The target is a bacterial serine peptidase of the prolyl oligopeptidase family. Its binding site centres on a β-strand, flanked by helices and loops that offer hydrophobic patches and charged side chains.

Target sequence: MNHEATTDRIGAVGFCYGGGVVNHLAVRLPNLGAGVPFYGSAPPLEGVPAIQAPLMIQYAALDERVNAGWPAYKEALDAAGKNYTMHMYEGANHGFHNDTTPRFDEEAAKLAQDRTIAFFNEHLRG

Starting minibinder, 64 residues: QFKGEPIPVIAIGLESKEELDRPNLNKVIRERREKARYDTEDELIEYLEELSKRGENYLIIFPQ

Predicted structure:
Amino acid sequence: MNHEATTDRIGAVGFCYGGGVVNHLAVRLPNLGAGVPFYGSAPPLEGVPAIQAPLMIQYAALDERVNAGWPAYKEALDAAGKNYTMHMYEGANHGFHNDTTPRFDEEAAKLAQDRTIAFFNEHLRG
Amino acid sequence: QFKGEPIPVIAIGLESKEELDRPNLNKVIRERREKARYDTEDELIEYLEELSKRGENYLIIFPQ
């Protein structure tokens, strides 16, 4: 196991704009250990082949603007053979994880958080 | 590319499994009143590369 000067020991999770940041970091930091974008914009698709991190991509089903980018992102991920899963949270709005807003969806948020923590435990702790 | 706003970042050292067993990311975000901010993608990358030199696992949270 190699601990020197790499980003494979870092897990990144981000929400909304921060979800887009995670997607961008996956492109820019190929040694990222794992990434979990929540309802975030796709990265520049020409950069998808550089992604090496496993990704768990969380979408809110009612978020039409953000979700419009998924088909092309999925196609790029598939074409490059990347390790990803995607969960679509039926009935959930953009921001469903944020418990400070009316869009908070307690059931979707708990499920997505449980999946996120399990995912990081799998990929960051061995 | 980041869209012209500084990016708030929360970094949590994962020296033990107990930190990943924390029950609520919303609580973590609330409790971190002051967040590091990075103006550019390059500055953020530089920070993350420096973190990786510490020989620890980190959970990085972009709260918005």

All structures and binding outcomes here are computed predictions, and none comes from an assay.

In the starting model, binder Y58, I60 and F62 in the third strand pair through backbone hydrogen bonds with the target stretch from R9 to F15. The binder's third helix lies against target L25, R28 and L29, its second helix reaches target H97, D99 and Q113, and its first meets target F120 and N121. Each variant makes substitutions in the template, meaning the best binder so far, and is compared with it.

Q: What does the loop substitution L14Y do?

A: Predicted affinity is higher, and this variant becomes the template. Binder L14 makes a backbone hydrogen bond to target R125, whereas Y14 only grazes target L124. Binder E19 and L20 gain contacts with target N121, so the benefit may be indirect.

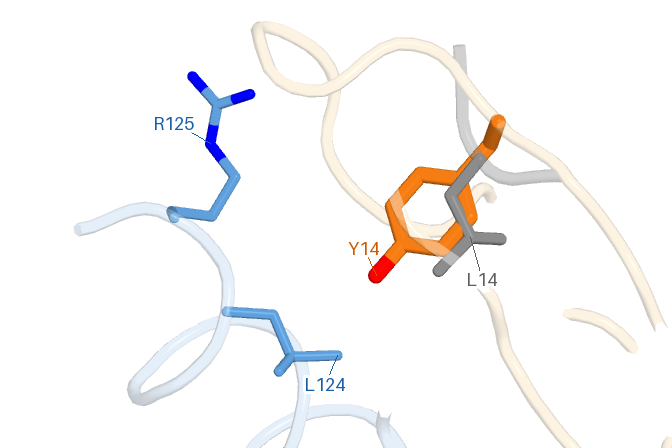
L14Y beside target L124 and R125, with the old side chain gray, the new one orange and target residues blue. Each close-up shows one of several predicted models, with close polar atoms joined by dashes; a bond that most other predictions lack is treated as absent in the text.

Q: What about Y14F at the same position?

A: Predicted affinity is lower, so the template keeps tyrosine. Without the hydroxyl, binder F14 rests more fully on target L124, while binder I60 loses contact with target A12. Closer local packing does not appear sufficient to improve the design.

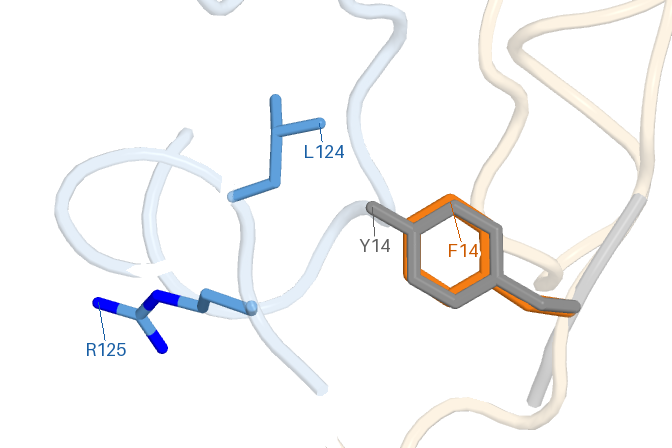
Y14F beside target L124 and R125.

Q: How does K53A+L59N, in the third helix and third strand, fare?

A: The pair lowers predicted affinity and is dropped. Binder position 53 has no lasting target contact either way. Binder N59 still meets target F120, but binder L20 loses target I117 and F120, and binder E19 loses target N121. A polar amide probably suits this hydrophobic patch less well than leucine, though L59N is not tested alone.

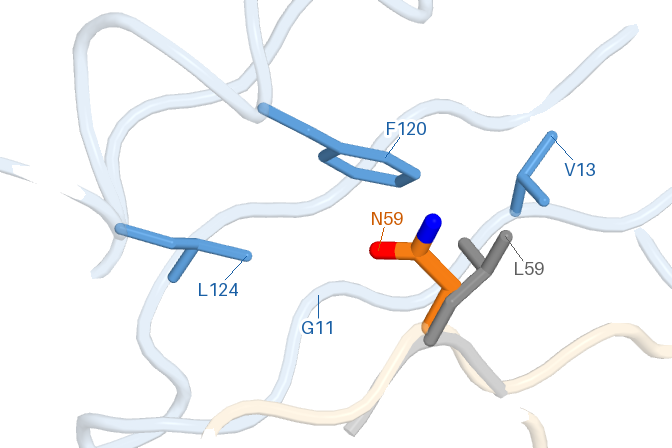
L59N with target G11, V13, F120 and L124.

Q: What follows from E41R+L44F in the third helix?

A: Predicted affinity is much lower, and the template stands. The salt bridge from binder E41 to target R28 disappears, and R41 finds no steady partner. Binder F44 lies against target L25 as leucine does, while contacts shift around target N121 and binder I60 leaves target I10. Putting a positive charge near target R28 is a likely cause, although the larger ring may contribute.

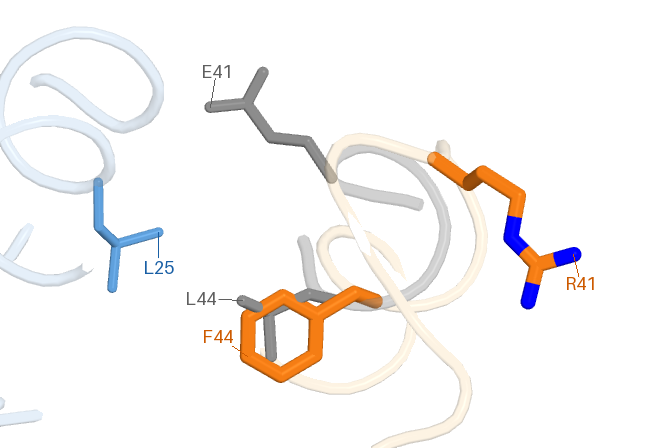
E41R+L44F near target L25, with the old binder overlaid on the new pose.

Q: What happens with G13K+Y14F+P23L, spanning the first strand and two loops?

A: This combination has higher predicted affinity, and all three substitutions carry forward. Binder position 13 stays off the target, and F14 settles against target L124. Binder L23 keeps the backbone hydrogen bond to target Q113 but lacks proline's contact with target I117. Binder K17, L20 and D21 form new contacts with target N121, replacing earlier ones. Since Y14F alone is unfavorable, the gain presumably depends on one or both of its companions.

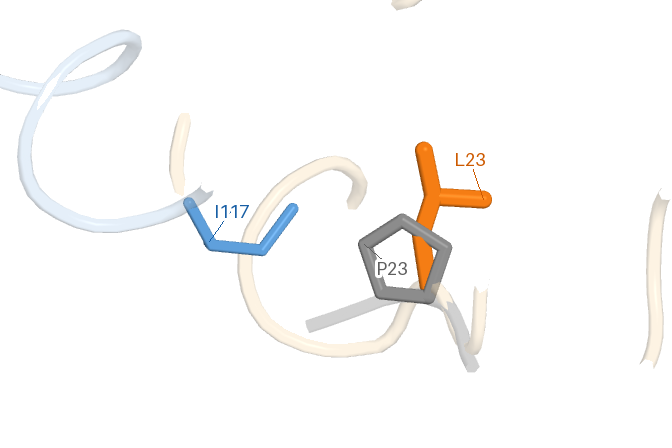
P23L beside target I117.

Q: Does I29V in the second helix matter?

A: Predicted affinity is about the same, and isoleucine stays. The shorter valine no longer reaches target F15, which suggests that this contact contributes little.

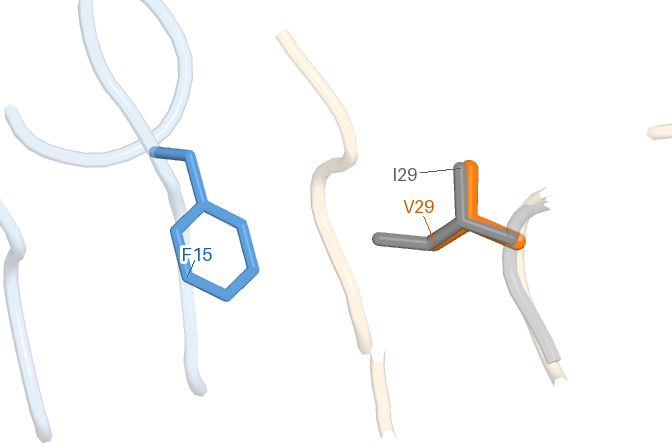
I29V beside target F15.

Q: And R30K, one position along?

A: It leaves predicted affinity essentially unchanged and is not adopted. Lysine preserves the salt bridge to target D99, so either positive side chain seems to serve.

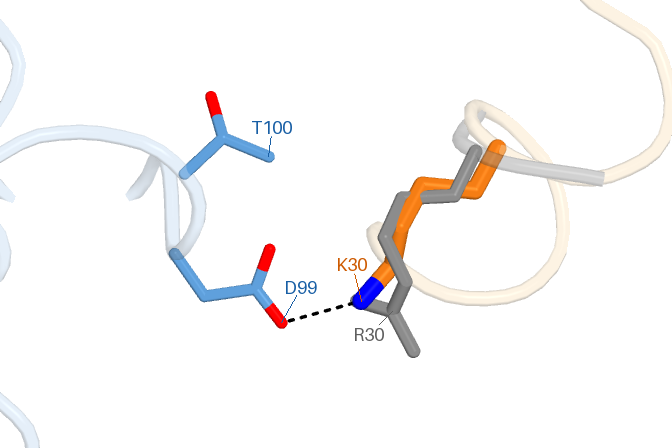
R30K with target D99 and T100.

Q: What does N57E+P63Y do in the loops flanking the third strand?

A: Predicted affinity is lower, and neither substitution is kept. Binder E57 stays against target R9 and adds a salt bridge to it, while binder position 63 only brushes target F15 before and after. These contacts do not explain the decline, and they show that a new salt bridge is no guarantee of improvement.

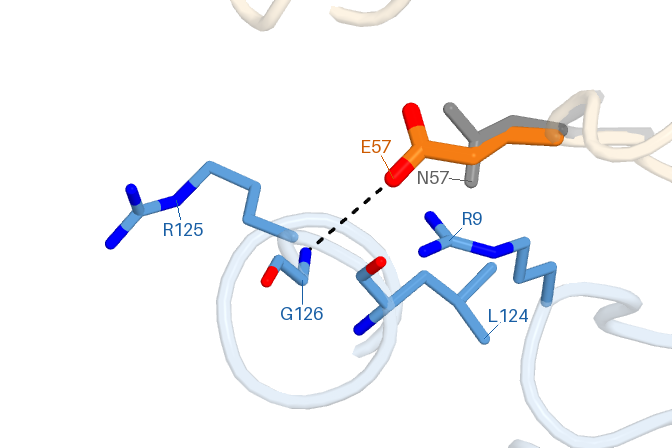
N57E with target R9, L124, R125 and G126.

Q: How does S16A+F62M, in a loop and the third strand, compare?

A: Predicted affinity holds about level, so the template stays. Binder position 16 makes no steady contact in either form. Binder M62 keeps the strand pairing and the packing against target V21, V22 and L25, but gives up target G14 and G18. Flexible, hydrophobic methionine apparently covers enough of this patch.

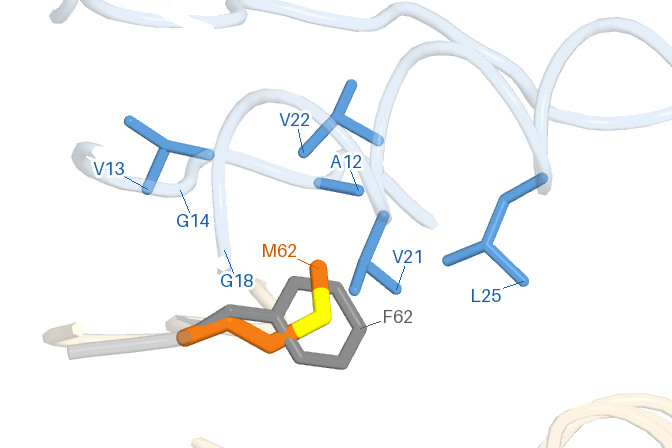
F62M among target A12, V13, G14, G18, V21, V22 and L25.

Q: What comes of N26S+E41D, shortening side chains in the second and third helices?

A: There is little change in predicted affinity, and the variant is set aside. Binder S26 loses asparagine's hydrogen bond to the backbone of target H97 and only skims target D99. Binder D41 loses a hydrogen bond to target H24 but retains the salt bridge to target R28. Read alongside E41R+L44F, this suggests that charge matters more than length at position 41.

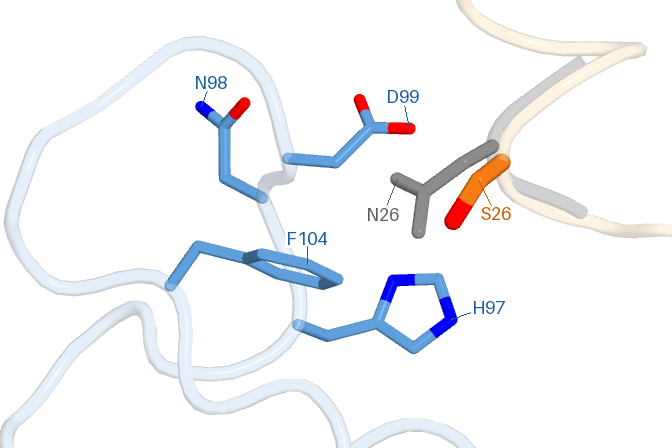
N26S with target H97, N98, D99 and F104.

Q: What about K3W+I60Y, placing aromatics in the opening loop and third strand?

A: Predicted affinity comes out lower, leaving the template in place. Binder W3 trades a backbone hydrogen bond to target Y17 for packing against target Y17 and V21. Binder Y60 keeps the strand pairing and adds contact with target I10 and A12. The lost bond or the extra bulk could be responsible, but the pair cannot distinguish them.

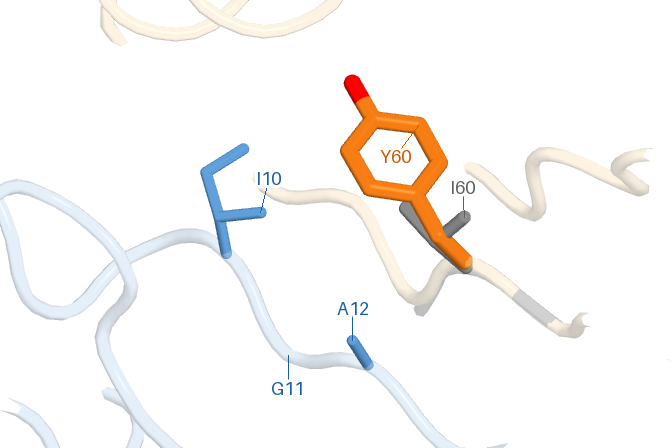
I60Y beside target I10, G11 and A12.

Q: How does N26S+E49D, in the second and third helices, fare?

A: Predicted affinity is similar, and neither substitution carries forward. Binder S26 again lacks the hydrogen bond to target H97. Binder E49 rests on target L29, whereas D49 only grazes target L29 and N31. Both original contacts seem dispensable here.

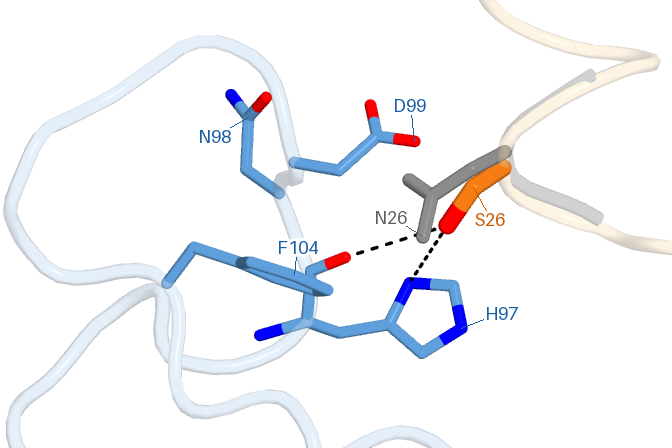
N26S near target H97, N98, D99 and F104.

Q: What does Q64N do at the binder's C-terminus?

A: Predicted affinity hardly moves, and glutamine remains. Packing against target F15 gives way to glancing contact with target F15, Y17 and G18, so this end appears to tolerate a shorter amide.

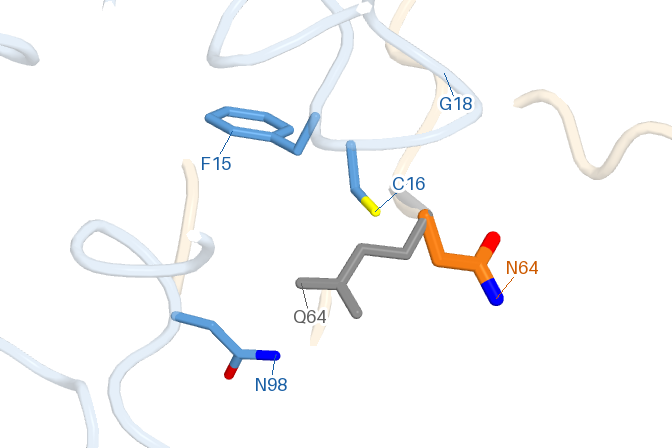
Q64N with target F15, C16, G18 and N98.

Q: What follows from L20F+N26K+L59Y, across the first two helices and third strand?

A: Predicted affinity is far lower, and the variant is discarded. Binder F20 keeps target F120 and N121 and adds target L124. Binder K26 lies against target H97, D99 and F104 without asparagine's hydrogen bond, and binder Y59 largely loses leucine's packing against target G11 and F120. Because the N26S variants tolerate losing that bond, crowding by the larger side chains is a more plausible cause, though none can be singled out.

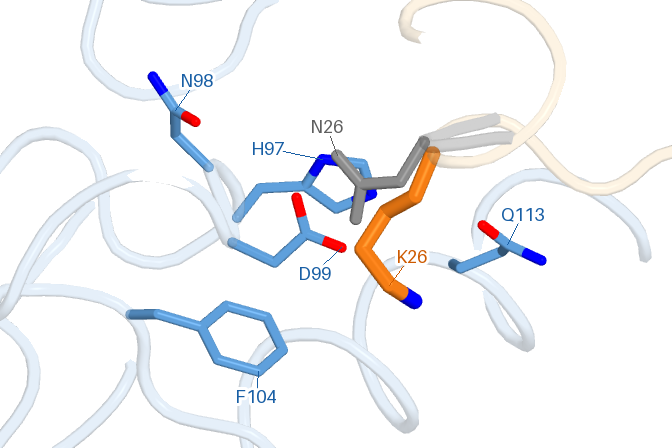
N26K among target H97, N98, D99, F104 and Q113.

Q: Does the loop substitution N24D make a difference?

A: Predicted affinity stays roughly the same, as does the template's standing. Either side chain makes only marginal contact with target Q113. Binder L25 loses its backbone hydrogen bond to that residue, perhaps offset by new bonds from binder S52 and N57 to target T6 and R9, respectively.

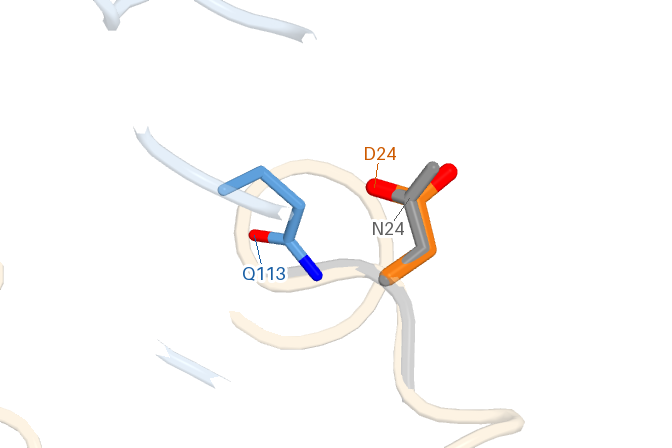
N24D beside target Q113.

Q: And L23F in the same loop?

A: Predicted affinity is comparable, so leucine is retained. The hydrogen bond to target Q113 persists. It comes from the binder's backbone, which may explain why a larger side chain makes little difference.

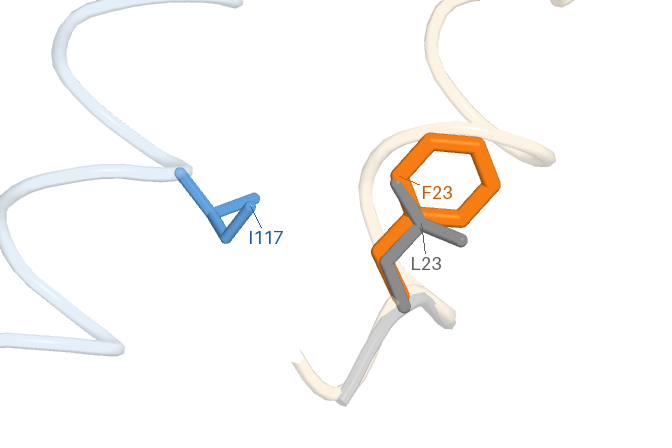
L23F beside target I117.

Q: What happens with G4N+D39F, in the opening loop and second strand?

A: Predicted affinity is higher, making this variant the template. Neither binder position touches the target steadily, before or after, so the contacts leave the gain unexplained. An effect on the binder's own conformation is possible, but neither substitution can be credited alone.

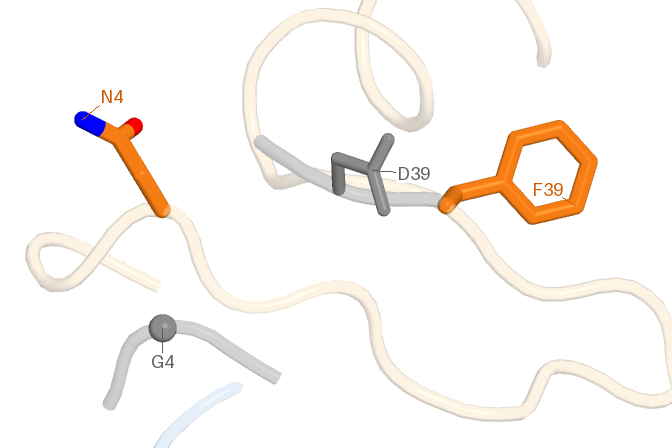
G4N+D39F with the old binder overlaid on the new pose and no target residue near enough to draw.

Q: How do the loop substitutions L23I+E56D compare?

A: They give much the same predicted affinity and are not kept. Binder I23 preserves the backbone hydrogen bond to target Q113, and binder D56, like glutamate, only brushes target R9. Both are conservative changes that leave the contacts alike.

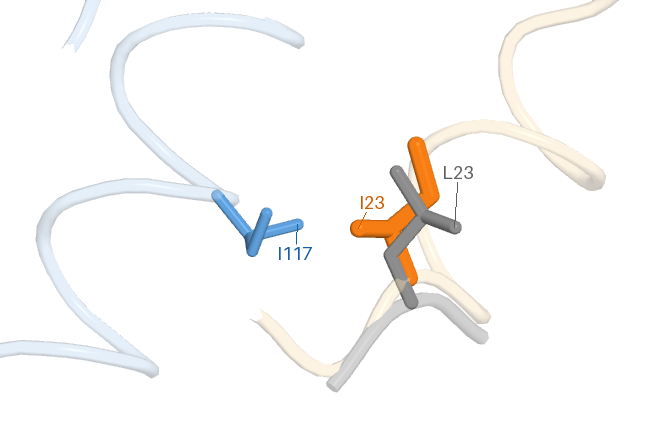
L23I beside target I117.

Q: What does R30K do in this template?

A: Again predicted affinity is about unchanged, and arginine stays. The salt bridge to target D99 survives, and a new hydrogen bond from binder N57 to the backbone of target R125 brings no evident advantage.

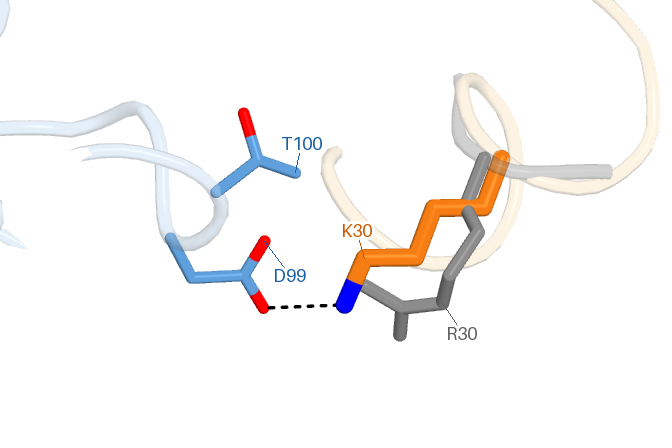
R30K near target D99 and T100.

The best design overall carries G4N+G13K+L14F+P23L+D39F. Its predicted affinity is much higher than that of the starting binder, and its interface is modelled with confidence.

Final sequence: QFKNEPIPVIAIKFESKEELDRLNLNKVIRERREKARYFTEDELIEYLEELSKRGENYLIIFPQ

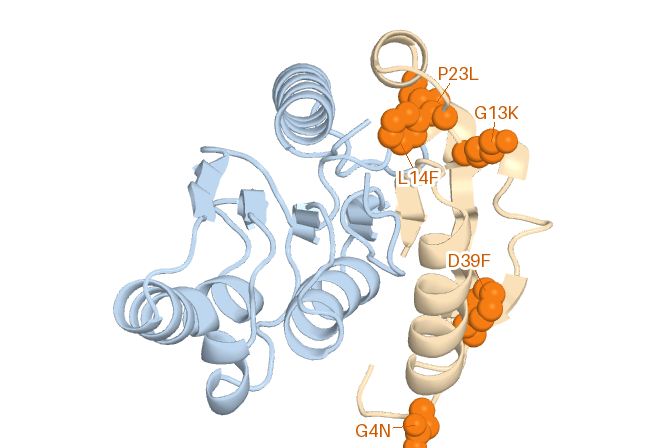
The whole final complex, with the target pale blue, the binder pale orange and side chains that differ from the start as orange spheres.

Against this target, the predictions favor a binder strand that pairs with target R9 to F15 through the backbone of binder positions 58, 60 and 62. They also favor well-fitting hydrophobic side chains around it: leucines at binder 20 and 59 against target F120, isoleucine at binder 60, and phenylalanine or methionine at binder 62 against target V21, V22 and L25. Binder L44 and L48 complete the packing around target L25.

At the polar edges, the models favor acids at binder 41 and 42 facing target R28, although position 42 is never varied, and arginine or lysine at binder 30 facing target D99. Binder 23 holds target Q113 through its backbone and accepts leucine, isoleucine or phenylalanine, while binder 26 accepts a small polar residue. Positions outside the interface also deserve attention, as G4N+D39F shows.

The predictions argue against a positive charge at binder 41, asparagine at 59, and added bulk at 20, 26, 59 or 60. Each of these cautions comes from a variant with several substitutions, so the share of any one position remains an inference.